# An antibody Fv against an HTH cro/C1-type domain-containing protein

The target was an HTH cro/C1-type domain-containing protein: MNMFNPPHPGEFIKEVFLEPYGISYRTVAAKLKVSPSTFQRLIKQQSNVTPEMALRLSKTLGRSPESWLIMQDNYNLWQAKQNLNIDEVEKLAIPV

The starting Fv, with each chain numbered sequentially, was: VH: QVQLQQSGPRLVRPSQTLSLTCAISGDSITNSSVAWSWIRQSPSRGLEWLGRTSYDGIWYNKYAVSVESRITVNPDTSRNQFTLQLNSVTPEDTALYYCAREEEGDYGGVHFDYWGQGTLVTVSS VL: QSALTQPASVSGSPGQSITISCTGTSSDVGSIGYVHWYQQHPDKAPKVLLYEDKNRPSGVSSRFSGSKSGNTASLTISGLQAEDQADYHCQSQGKSRRSVFGGGTKLTVL

Structure prediction before any mutation:
């Protein structure tokens, strides 16, 4: 499932789950069973969602583990599309 | 064919809330491939993107930093429309307001492919 | 201050080519990403002219072309015609995935 202009999962968590409800980083980190600094790095977009983190996020915040991983991959793809000079990349001609 | 039809008051007093509505035909507000935005235009600032709402099982809103403390964009799925609320307006909020659909191109470039007709809103006593 | 800088005005005679620039100037934008161009006639909503630097939507003349080098995108109009007299806006997305517009360029056909 492709989300429109996918955010980094950390930004999504902050803007969808934390800020609207006034929920602290410490509260969520405790539920995830990770250190506050580990969770803060994710929220600051300084780390990627790993499969283990995706499982923890799914249990704590909902959505499937796959949804969290796909969001991270789509964000990374969007970043690459903004920075890569795709015009220099060539098609491979396939003989017919 | 996608069409965006705007409505709402054209005069708002300072300190009040500016509210505008954009009705969508030819597409669904829950189309997860696009987003629904508000943009305004004034002589002093040109075109200024204000914010958007998008749907992916949950509504995700994003706002321009300049207005993020005062703005809300609300979807209404039953009427297939979305609204702009801008609180605590001043004369600096006088502008021509547009709603628009956002789409991604082939490489993720986000641009505005359909626009409403525009609503000139004046903030004055 | 817009995050993208455009000249305020450009002019040309019919048949000439003109170029409008769009340069990133905000740290939020960083290096300029894909740039989109809009044409706006008086009393009309903007209409997408080019997207993702150089792609023309169906119905847009091949006289309009786009390029980008470094932190500057360019819109070129060849074979200038009276109907090209309009405002032209560039747009991109910053690092925080917020859309930003240039200040706009008024094109006058002499």
């Amino acid at each position: 499932m492709n989300m429109f202009n996918p955010p980094h999962p950390g930004e999504f968590i902050k803007e969808v789950f934390l800020e609207p409800y006034g929920i602290s980083y410490r509260t969520v980190a405790a539920k995830l069973k990770v250190s506050p600094s580990t969770f803060q790095r994710l929220i600051k977009q300084q780390s990627n969602v790993t499969p283990e983190m995706a499982l923890r996020l799914s249990k704590t915040l909902g959505r499937s583990p796959e949804s969290w991983l796909i969001m991270q991959d789509n964000y990374n793809l969007w970043q690459a599309k903004q920075n890569l000079n795709i015009d220099e990349v060539e098609k491979l001609a396939i003989p017919v | 064919q996608v069409q965006l039809q705007q409505s709402g008051p054209r005069l708002v007093r300072p300190s009040q809330t500016l509210s505008l509505t954009c009705a969508i035909s030819g597409d669904s507000i829950t189309n997860s491939s696009v987003a629904w935005s508000w943009i305004r235009q004034s002589p002093s600032r040109g075109l200024e993107w204000l914010g958007r709402t998008s749907y992916d099982g949950i509504w995700y809103n994003k706002y321009a930093v300049s207005v993020e403390s005062r703005i809300t964009v609300n979807p209404d799925t039953s009427r297939n429309q979305f609204t702009l609320q801008l609180n605590s307006v001043t004369p600096e909020d006088t502008a021509l307001y547009y709603c628009a659909r956002e789409e991604e191109g082939d490489y993720g470039g986000v641009h505005f492919d359909y626009w409403g007709q525009g609503t000139l809103v004046t903030v004055s006593s | 201050q817009s995050a993208l800088t455009q000249p305020a005005s450009v002019s040309g005679s019919p048949g000439q080519s003109i170029t409008i620039s769009c340069t990133g100037t905000s740290s939020d934008v960083g290096s300029i990403g894909y740039v989109h161009w809009y044409q706006q006639h008086p009393d009309k909503a903007p209409k997408v002219l080019l997207y993702e630097d150089k792609n023309r939507p169906s119905g847009v003349s091949s006289r309009f072309s786009g390029s980008k080098s470094g932190n500057t995108a360019s819109l070129t109009i060849s074979g200038l015609q009276a109907e090209d007299q309009a405002d032209y806006h560039c747009q991109s997305q910053g690092k925080s995935r917020r859309s930003v517009f240039g200040g706009g360029t008024k094109l006058t056909v002499l």

All structures and binding changes here reflect a computer model's assessment of each variant's interface, not measurements.

## The loops around target Phe4 and Asn5

The first design, heavy N61D + light Q93I + light R97Q, was strongly disfavored by the calculation. In the starting template, light Gln93 hydrogen-bonded to target Asn5. Light Arg97 bonded to the Asn5 backbone, lay against target Pro7 and Trp78, and formed a salt bridge with target Glu11, while heavy Asn61 only grazed target Glu15. The variant could not be placed reliably, perhaps because isoleucine offers no side-chain hydrogen bond and glutamine no charge.

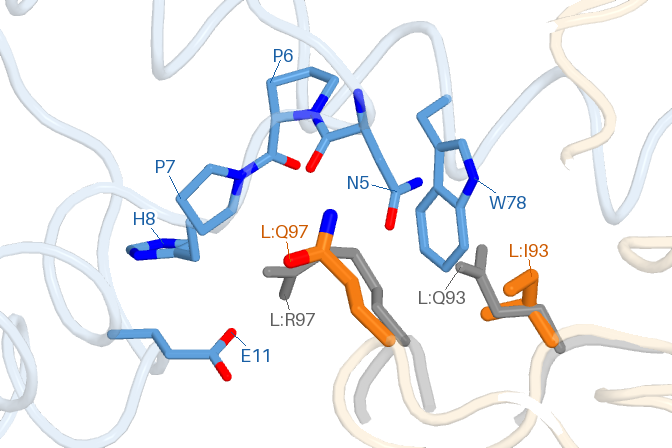
Light R97Q + Q93I overlaid on the template pose near target Asn5, Pro7, Glu11 and Trp78, with old side chains gray, new ones orange and target residues blue. Only one of the repeated predictions is pictured each time, with dashes for its possible hydrogen bonds; only those that persist from model to model count as bonds in the text.

Heavy A35G + E104N was expected to hurt binding greatly. Both original side chains rested against target Phe4, and heavy Glu104 also hydrogen-bonded to the backbone of target Asn5. Shortening both may have left the aromatic ring poorly supported in this template, though no dependable complex emerged to show it.

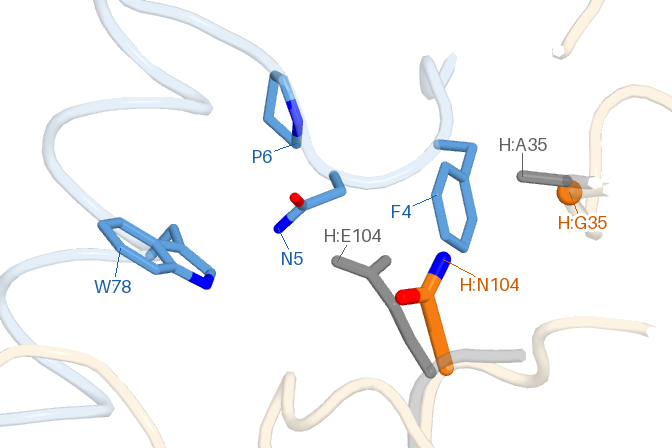
Heavy E104N + A35G overlaid on the template pose beside target Phe4, Asn5, Pro6 and Trp78.

The calculation heavily disfavored heavy S32P + light R97H. Heavy Ser32 had paired backbone to backbone with target Phe4, an arrangement that proline, with its constrained ring and missing amide hydrogen, could disturb. Histidine, shorter than arginine and mostly neutral, was probably a poor partner for target Glu11. The binding geometry remained uncertain.

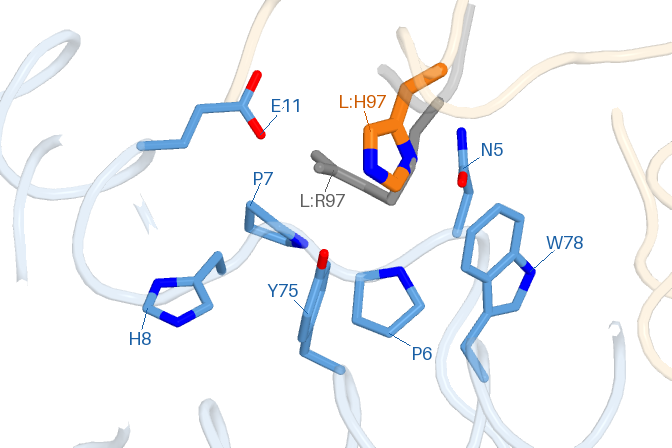
Light R97H with target Asn5, Pro7, Glu11 and Trp78.

Heavy E104N + light S31L + light Y34N was expected to help, and it became the template. Heavy Asn104 kept the hydrogen bond to the backbone of target Asn5, so this substitution was tolerable in different company. Light Leu31 laid its nonpolar side chain against target Gln82, where serine had made no lasting contact, while light Asn34 stayed peripheral.

Nearby, light Ile32 gained a backbone pairing with target Gln82 and contact with Leu84, and heavy Tyr107 gained a hydrogen bond to target Asp87. A closer fit along this stretch plausibly explained the gain, although no single substitution could be credited.

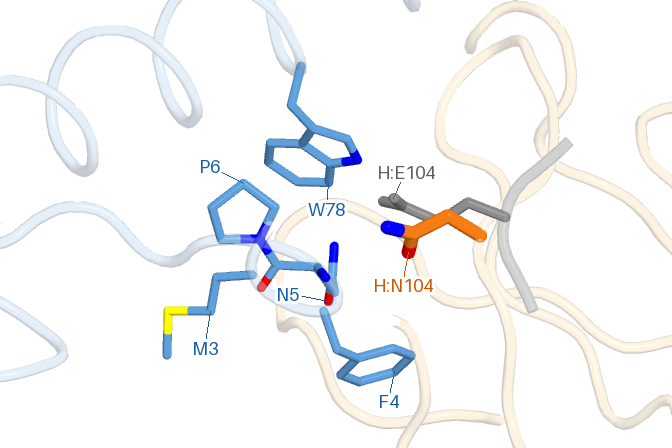
Heavy E104N with target Met3, Phe4, Asn5, Pro6 and Trp78.

## Heavy Tyr60 and the backbone pairings

Against the new template, heavy S33F + V34I + Y60L was disfavored. Heavy Tyr60 had spread across target Pro7, Phe12, Glu15 and Val16 and hydrogen-bonded to Glu15. Leucine, lacking both ring and hydroxyl, reached only Phe12, and heavy Asp56 also lost its bonds to target Arg63. Heavy Phe33 picked up target Met1 and Asn2, and heavy Arg52 bonded to target Asn5, apparently without making up the loss. Heavy position 34 remained marginal.

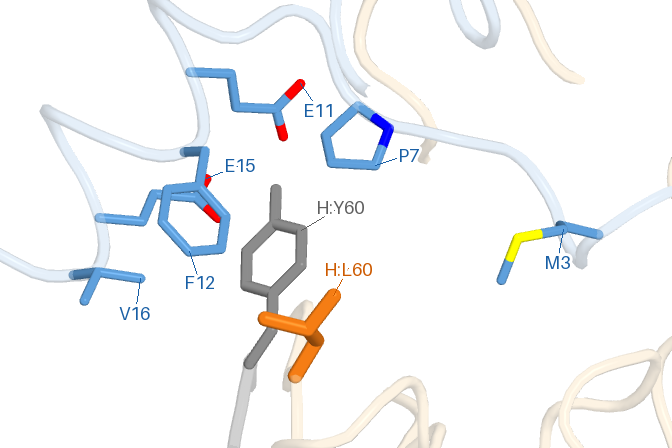
Heavy Y60L with target Pro7, Phe12, Glu15 and Val16.

Heavy S32Y + heavy Y60E + light R97Y was expected to hurt severely. No trustworthy structure resulted, but charge offered a likely reason. The design removed the positive partner of target Glu11 and put a carboxylate where heavy Tyr60 had met target Glu15, inviting repulsion from an acidic helix face. It also added bulk at the backbone pairing with target Phe4.

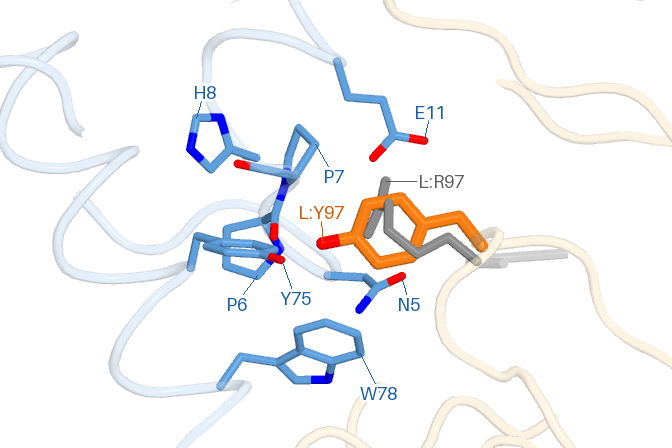
Light R97Y overlaid on the template pose near target Asn5, Pro7, Glu11 and Trp78.

The design heavy S32G + light I32F + light R97E was sharply disfavored. Heavy Ser32 and light Ile32 had paired with the target backbone at Phe4 and Gln82, respectively, and the isoleucine lay along target Gln82 through Asn85. Glycine's flexibility or phenylalanine's bulk might have unsettled those pairings, while the reversed charge would have faced target Glu11. The model settled on no convincing arrangement.

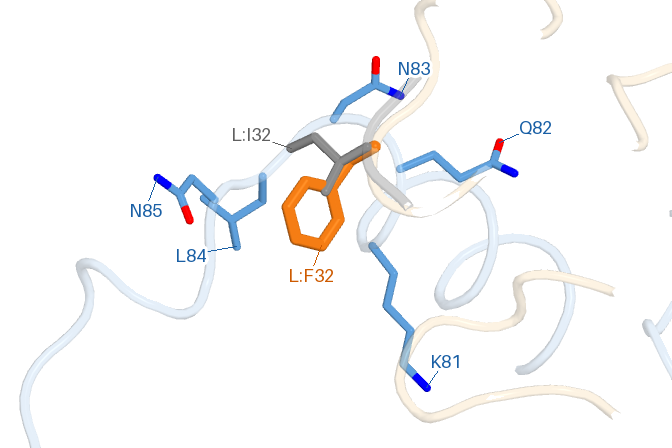
Light I32F overlaid on the template pose along target Lys81 through Asn85.

Heavy S33N + E103P was expected to hurt substantially. Both original residues only skimmed the target, yet the Fv shifted. Heavy Asn33 reached target Met1 and heavy Pro103 made no stable contact, while target Phe4 lost its contacts with heavy Ser32, Ala35 and Arg52 and met light Asn34 instead. Proline may have reshaped CDR-H3, since a residue with little contact of its own can still position its neighbours.

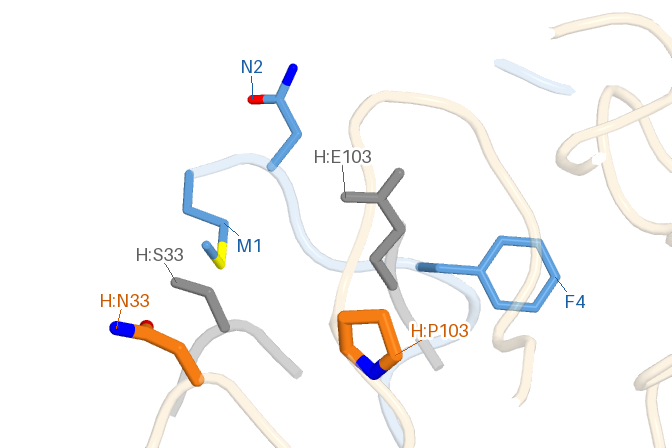
Heavy S33N + E103P with target Met1, Asn2 and Phe4.

## The surfaces near target Phe12 and Trp78

The calculation favored heavy A35G + D56M, and both substitutions were carried forward. Heavy Asp56 had touched target Met3 and formed a salt bridge with Arg63. Methionine gave up that charge pair but kept the Met3 contact and a backbone hydrogen bond to Arg63, and it extended to target Pro7 and Phe12. A flexible, nonpolar side chain seemed to suit this hydrophobic patch.

Heavy Gly35 largely withdrew from target Phe4, while heavy Ser33 and light Arg97 gained bonds to the target backbone at Asn2 and Pro6, respectively. Heavy Tyr107 lost contact with target Ile86. The template now contained heavy A35G + E104N, the pair disfavored earlier, suggesting that its effect depended on the surrounding sequence.

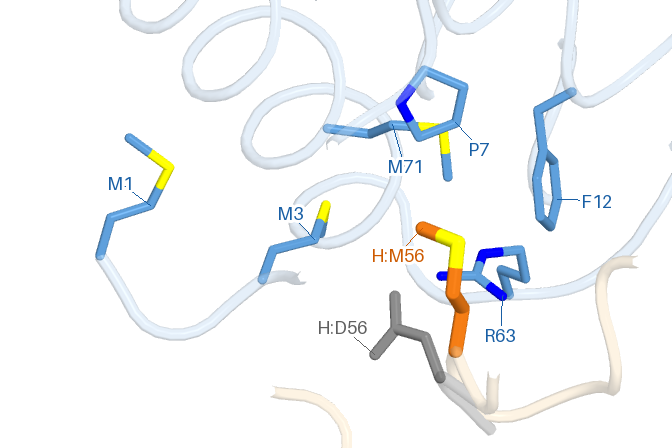
Heavy D56M with target Met3, Pro7, Phe12, Arg63 and Met71.

Heavy V34L + heavy M56D + light N34L was expected to hurt badly. It removed the methionine that covered target Pro7 and Phe12, and no credible complex was found. Earlier templates had docked with aspartate there, however, and position 34 of each chain scarcely met the target, so contacts did not explain the size of the loss.

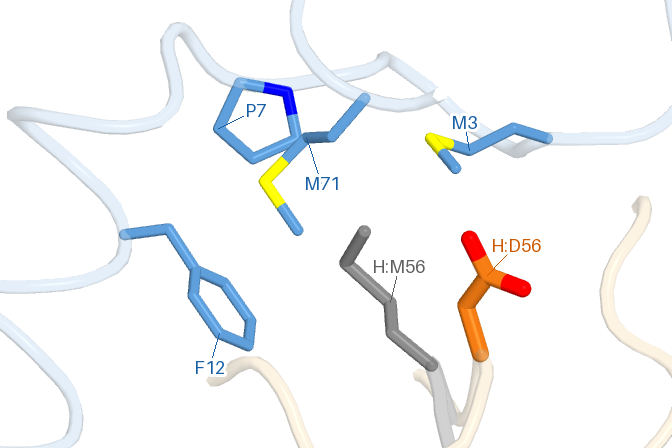
Heavy M56D overlaid on the template pose near target Met3, Pro7, Phe12 and Met71.

Heavy G108I + heavy V110Y + light S96H was disfavored by a wide margin. The backbone of heavy Gly108 had hydrogen-bonded to target Trp78, and isoleucine exchanged that bond for packing against Trp78, Lys81 and Gln82. Heavy Tyr110 met target Phe4 and Asn5 as valine had, and light position 96 stayed at the fringe. Meanwhile, target Met3 lost its contact with heavy Met56 and its backbone bond to heavy Asn104. The added bulk may have disturbed an already close fit.

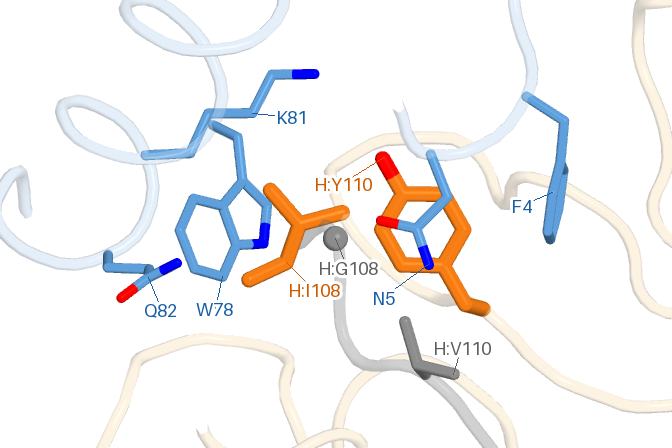
Heavy V110Y + G108I with target Phe4, Asn5, Trp78, Lys81 and Gln82.

## The heavy chain along the target's N-terminus

Heavy S33T + E102M + D106E was expected to help and was adopted as the template. Heavy Met102 lay against target Phe4 as glutamate had, plausibly giving the ring a similarly long neighbour without the cost of burying a charge. Heavy Thr33 lost serine's bond to the backbone of target Asn2, heavy Glu106 remained at the edge of target Lys81, and heavy Arg52 gained a hydrogen bond to target Asn5. The individual contributions could not be separated.

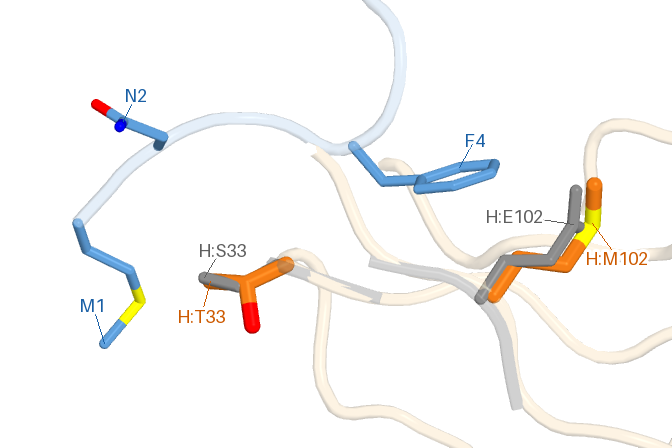
Heavy S33T + E102M with target Met1, Asn2 and Phe4.

The calculation strongly disfavored heavy G35F + Y60F + G108I. Phenylalanine at heavy position 60 lacked the hydroxyl for bonding to target Glu15, and large side chains replaced the glycines beside target Phe4 and Trp78. Either crowding or the missing hydroxyl could have mattered, but the modelled complex was too uncertain to tell.

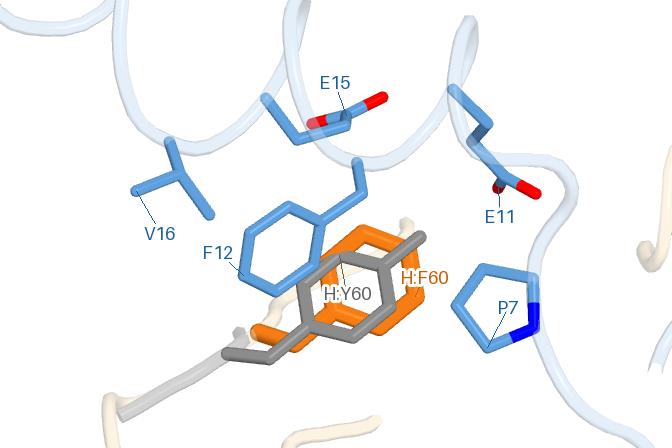
Heavy Y60F with target Pro7, Glu11, Phe12, Glu15 and Val16.

Heavy M102N + N104H was expected to hurt greatly. Both template residues touched target Phe4, and heavy Asn104 hydrogen-bonded to the target backbone on either side, at Met3 and Asn5. The variant had no well-defined placement. A short polar residue at heavy 102 probably covered the ring poorly, and histidine may not have matched the bonding geometry of the compact amide.

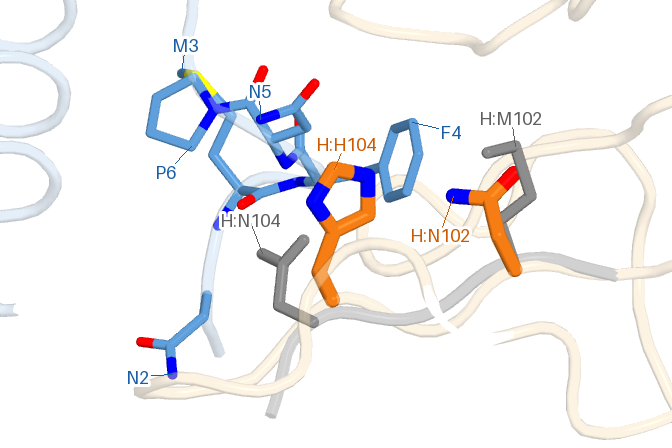
Heavy N104H + M102N overlaid on the template pose along target Asn2 through Pro6.

The design heavy T33S + V34S + M102E was disfavored. Heavy Ser33 recovered its bond to the backbone of target Asn2 and heavy Glu102 still met target Phe4, but heavy Arg52 lost its bond to target Asn5. This fitted a preference for methionine beside the ring, although the other substitutions, including that at the barely engaged heavy position 34, could have contributed.

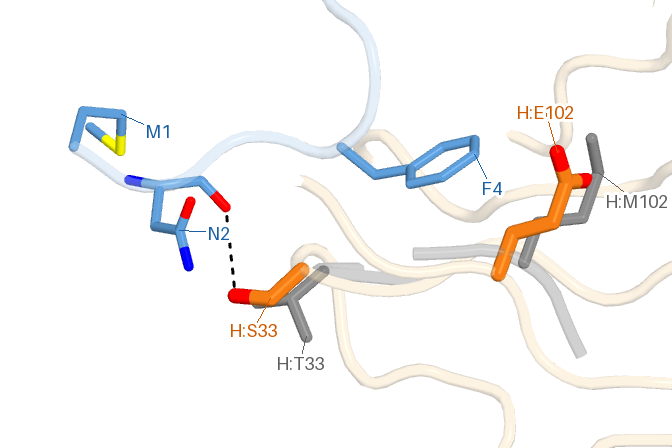
Heavy T33S + M102E with target Met1, Asn2 and Phe4.

Heavy S32T + heavy M56D + light L31R was expected to hurt. Heavy Thr32 kept the pairing with target Phe4 and added a bond to the Asn2 backbone, light Arg31 hydrogen-bonded to target Gln79 and Gln82, and heavy Asp56 restored the salt bridge with target Arg63. However, the aspartate no longer covered target Pro7 and Phe12, and light Arg97 lost some contact with target Asn5 and Pro6. New polar bonds, which must compete with water, apparently did not repay the lost packing.

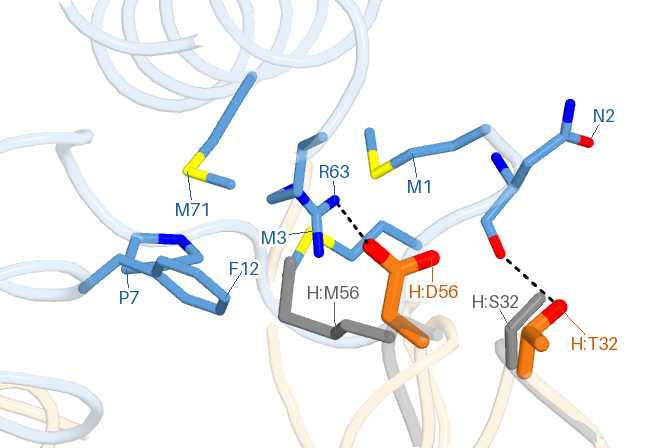
Heavy M56D + S32T with target Asn2, Met3, Pro7, Phe12 and Arg63.

## The interface as a whole

The best design, strongly favored over the start and confidently modelled, carried heavy S33T + A35G + D56M + E102M + E104N + D106E and light S31L + Y34N.

Its sequence was: VH: QVQLQQSGPRLVRPSQTLSLTCAISGDSITNSTVGWSWIRQSPSRGLEWLGRTSYMGIWYNKYAVSVESRITVNPDTSRNQFTLQLNSVTPEDTALYYCARMENGEYGGVHFDYWGQGTLVTVSS VL: QSALTQPASVSGSPGQSITISCTGTSSDVGLIGNVHWYQQHPDKAPKVLLYEDKNRPSGVSSRFSGSKSGNTASLTISGLQAEDQADYHCQSQGKSRRSVFGGGTKLTVL

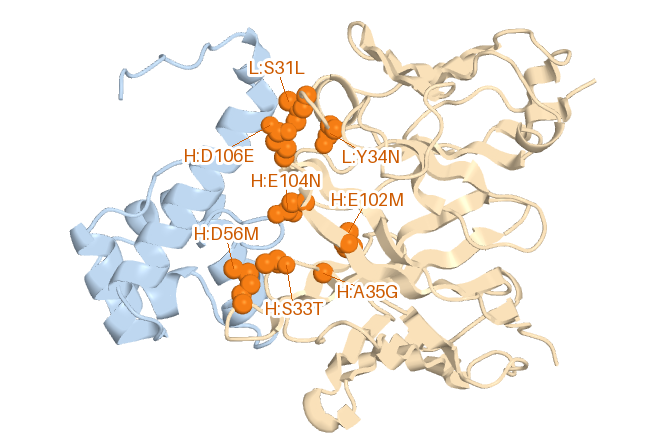
The whole final complex, with the target pale blue, the binder pale orange and side chains that differ from the start as orange spheres.

The predictions favored a binder that enclosed target Phe4 and hydrogen-bonded to the loop around it. Heavy Arg52, Ser54, Met102 and Val110 supplied the packing, the small polar heavy Ser32 and Asn104 held the target backbone, and heavy Arg52 and light Gln93 bonded to target Asn5.

The target's hydrophobic patch at Met3, Pro7, Phe12 and Val16 suited the nonpolar heavy Met56 and Ile58 and the ring of heavy Tyr60. The acidic target Glu11 and Glu15 suited that tyrosine's hydroxyl and the long cations of heavy Lys62 and light Arg97. Along target Gln82 through Asp87, the favored arrangement had aliphatic side chains at light 31 and 32 and a hydrogen bond from heavy Tyr107.

Because substitutions always came in groups, these preferences remained inferences. The calculation disfavored every design that replaced light Arg97, heavy Tyr60 or heavy Ser32, put isoleucine at heavy 108 or proline at heavy 103, or traded heavy Met56 back for aspartate.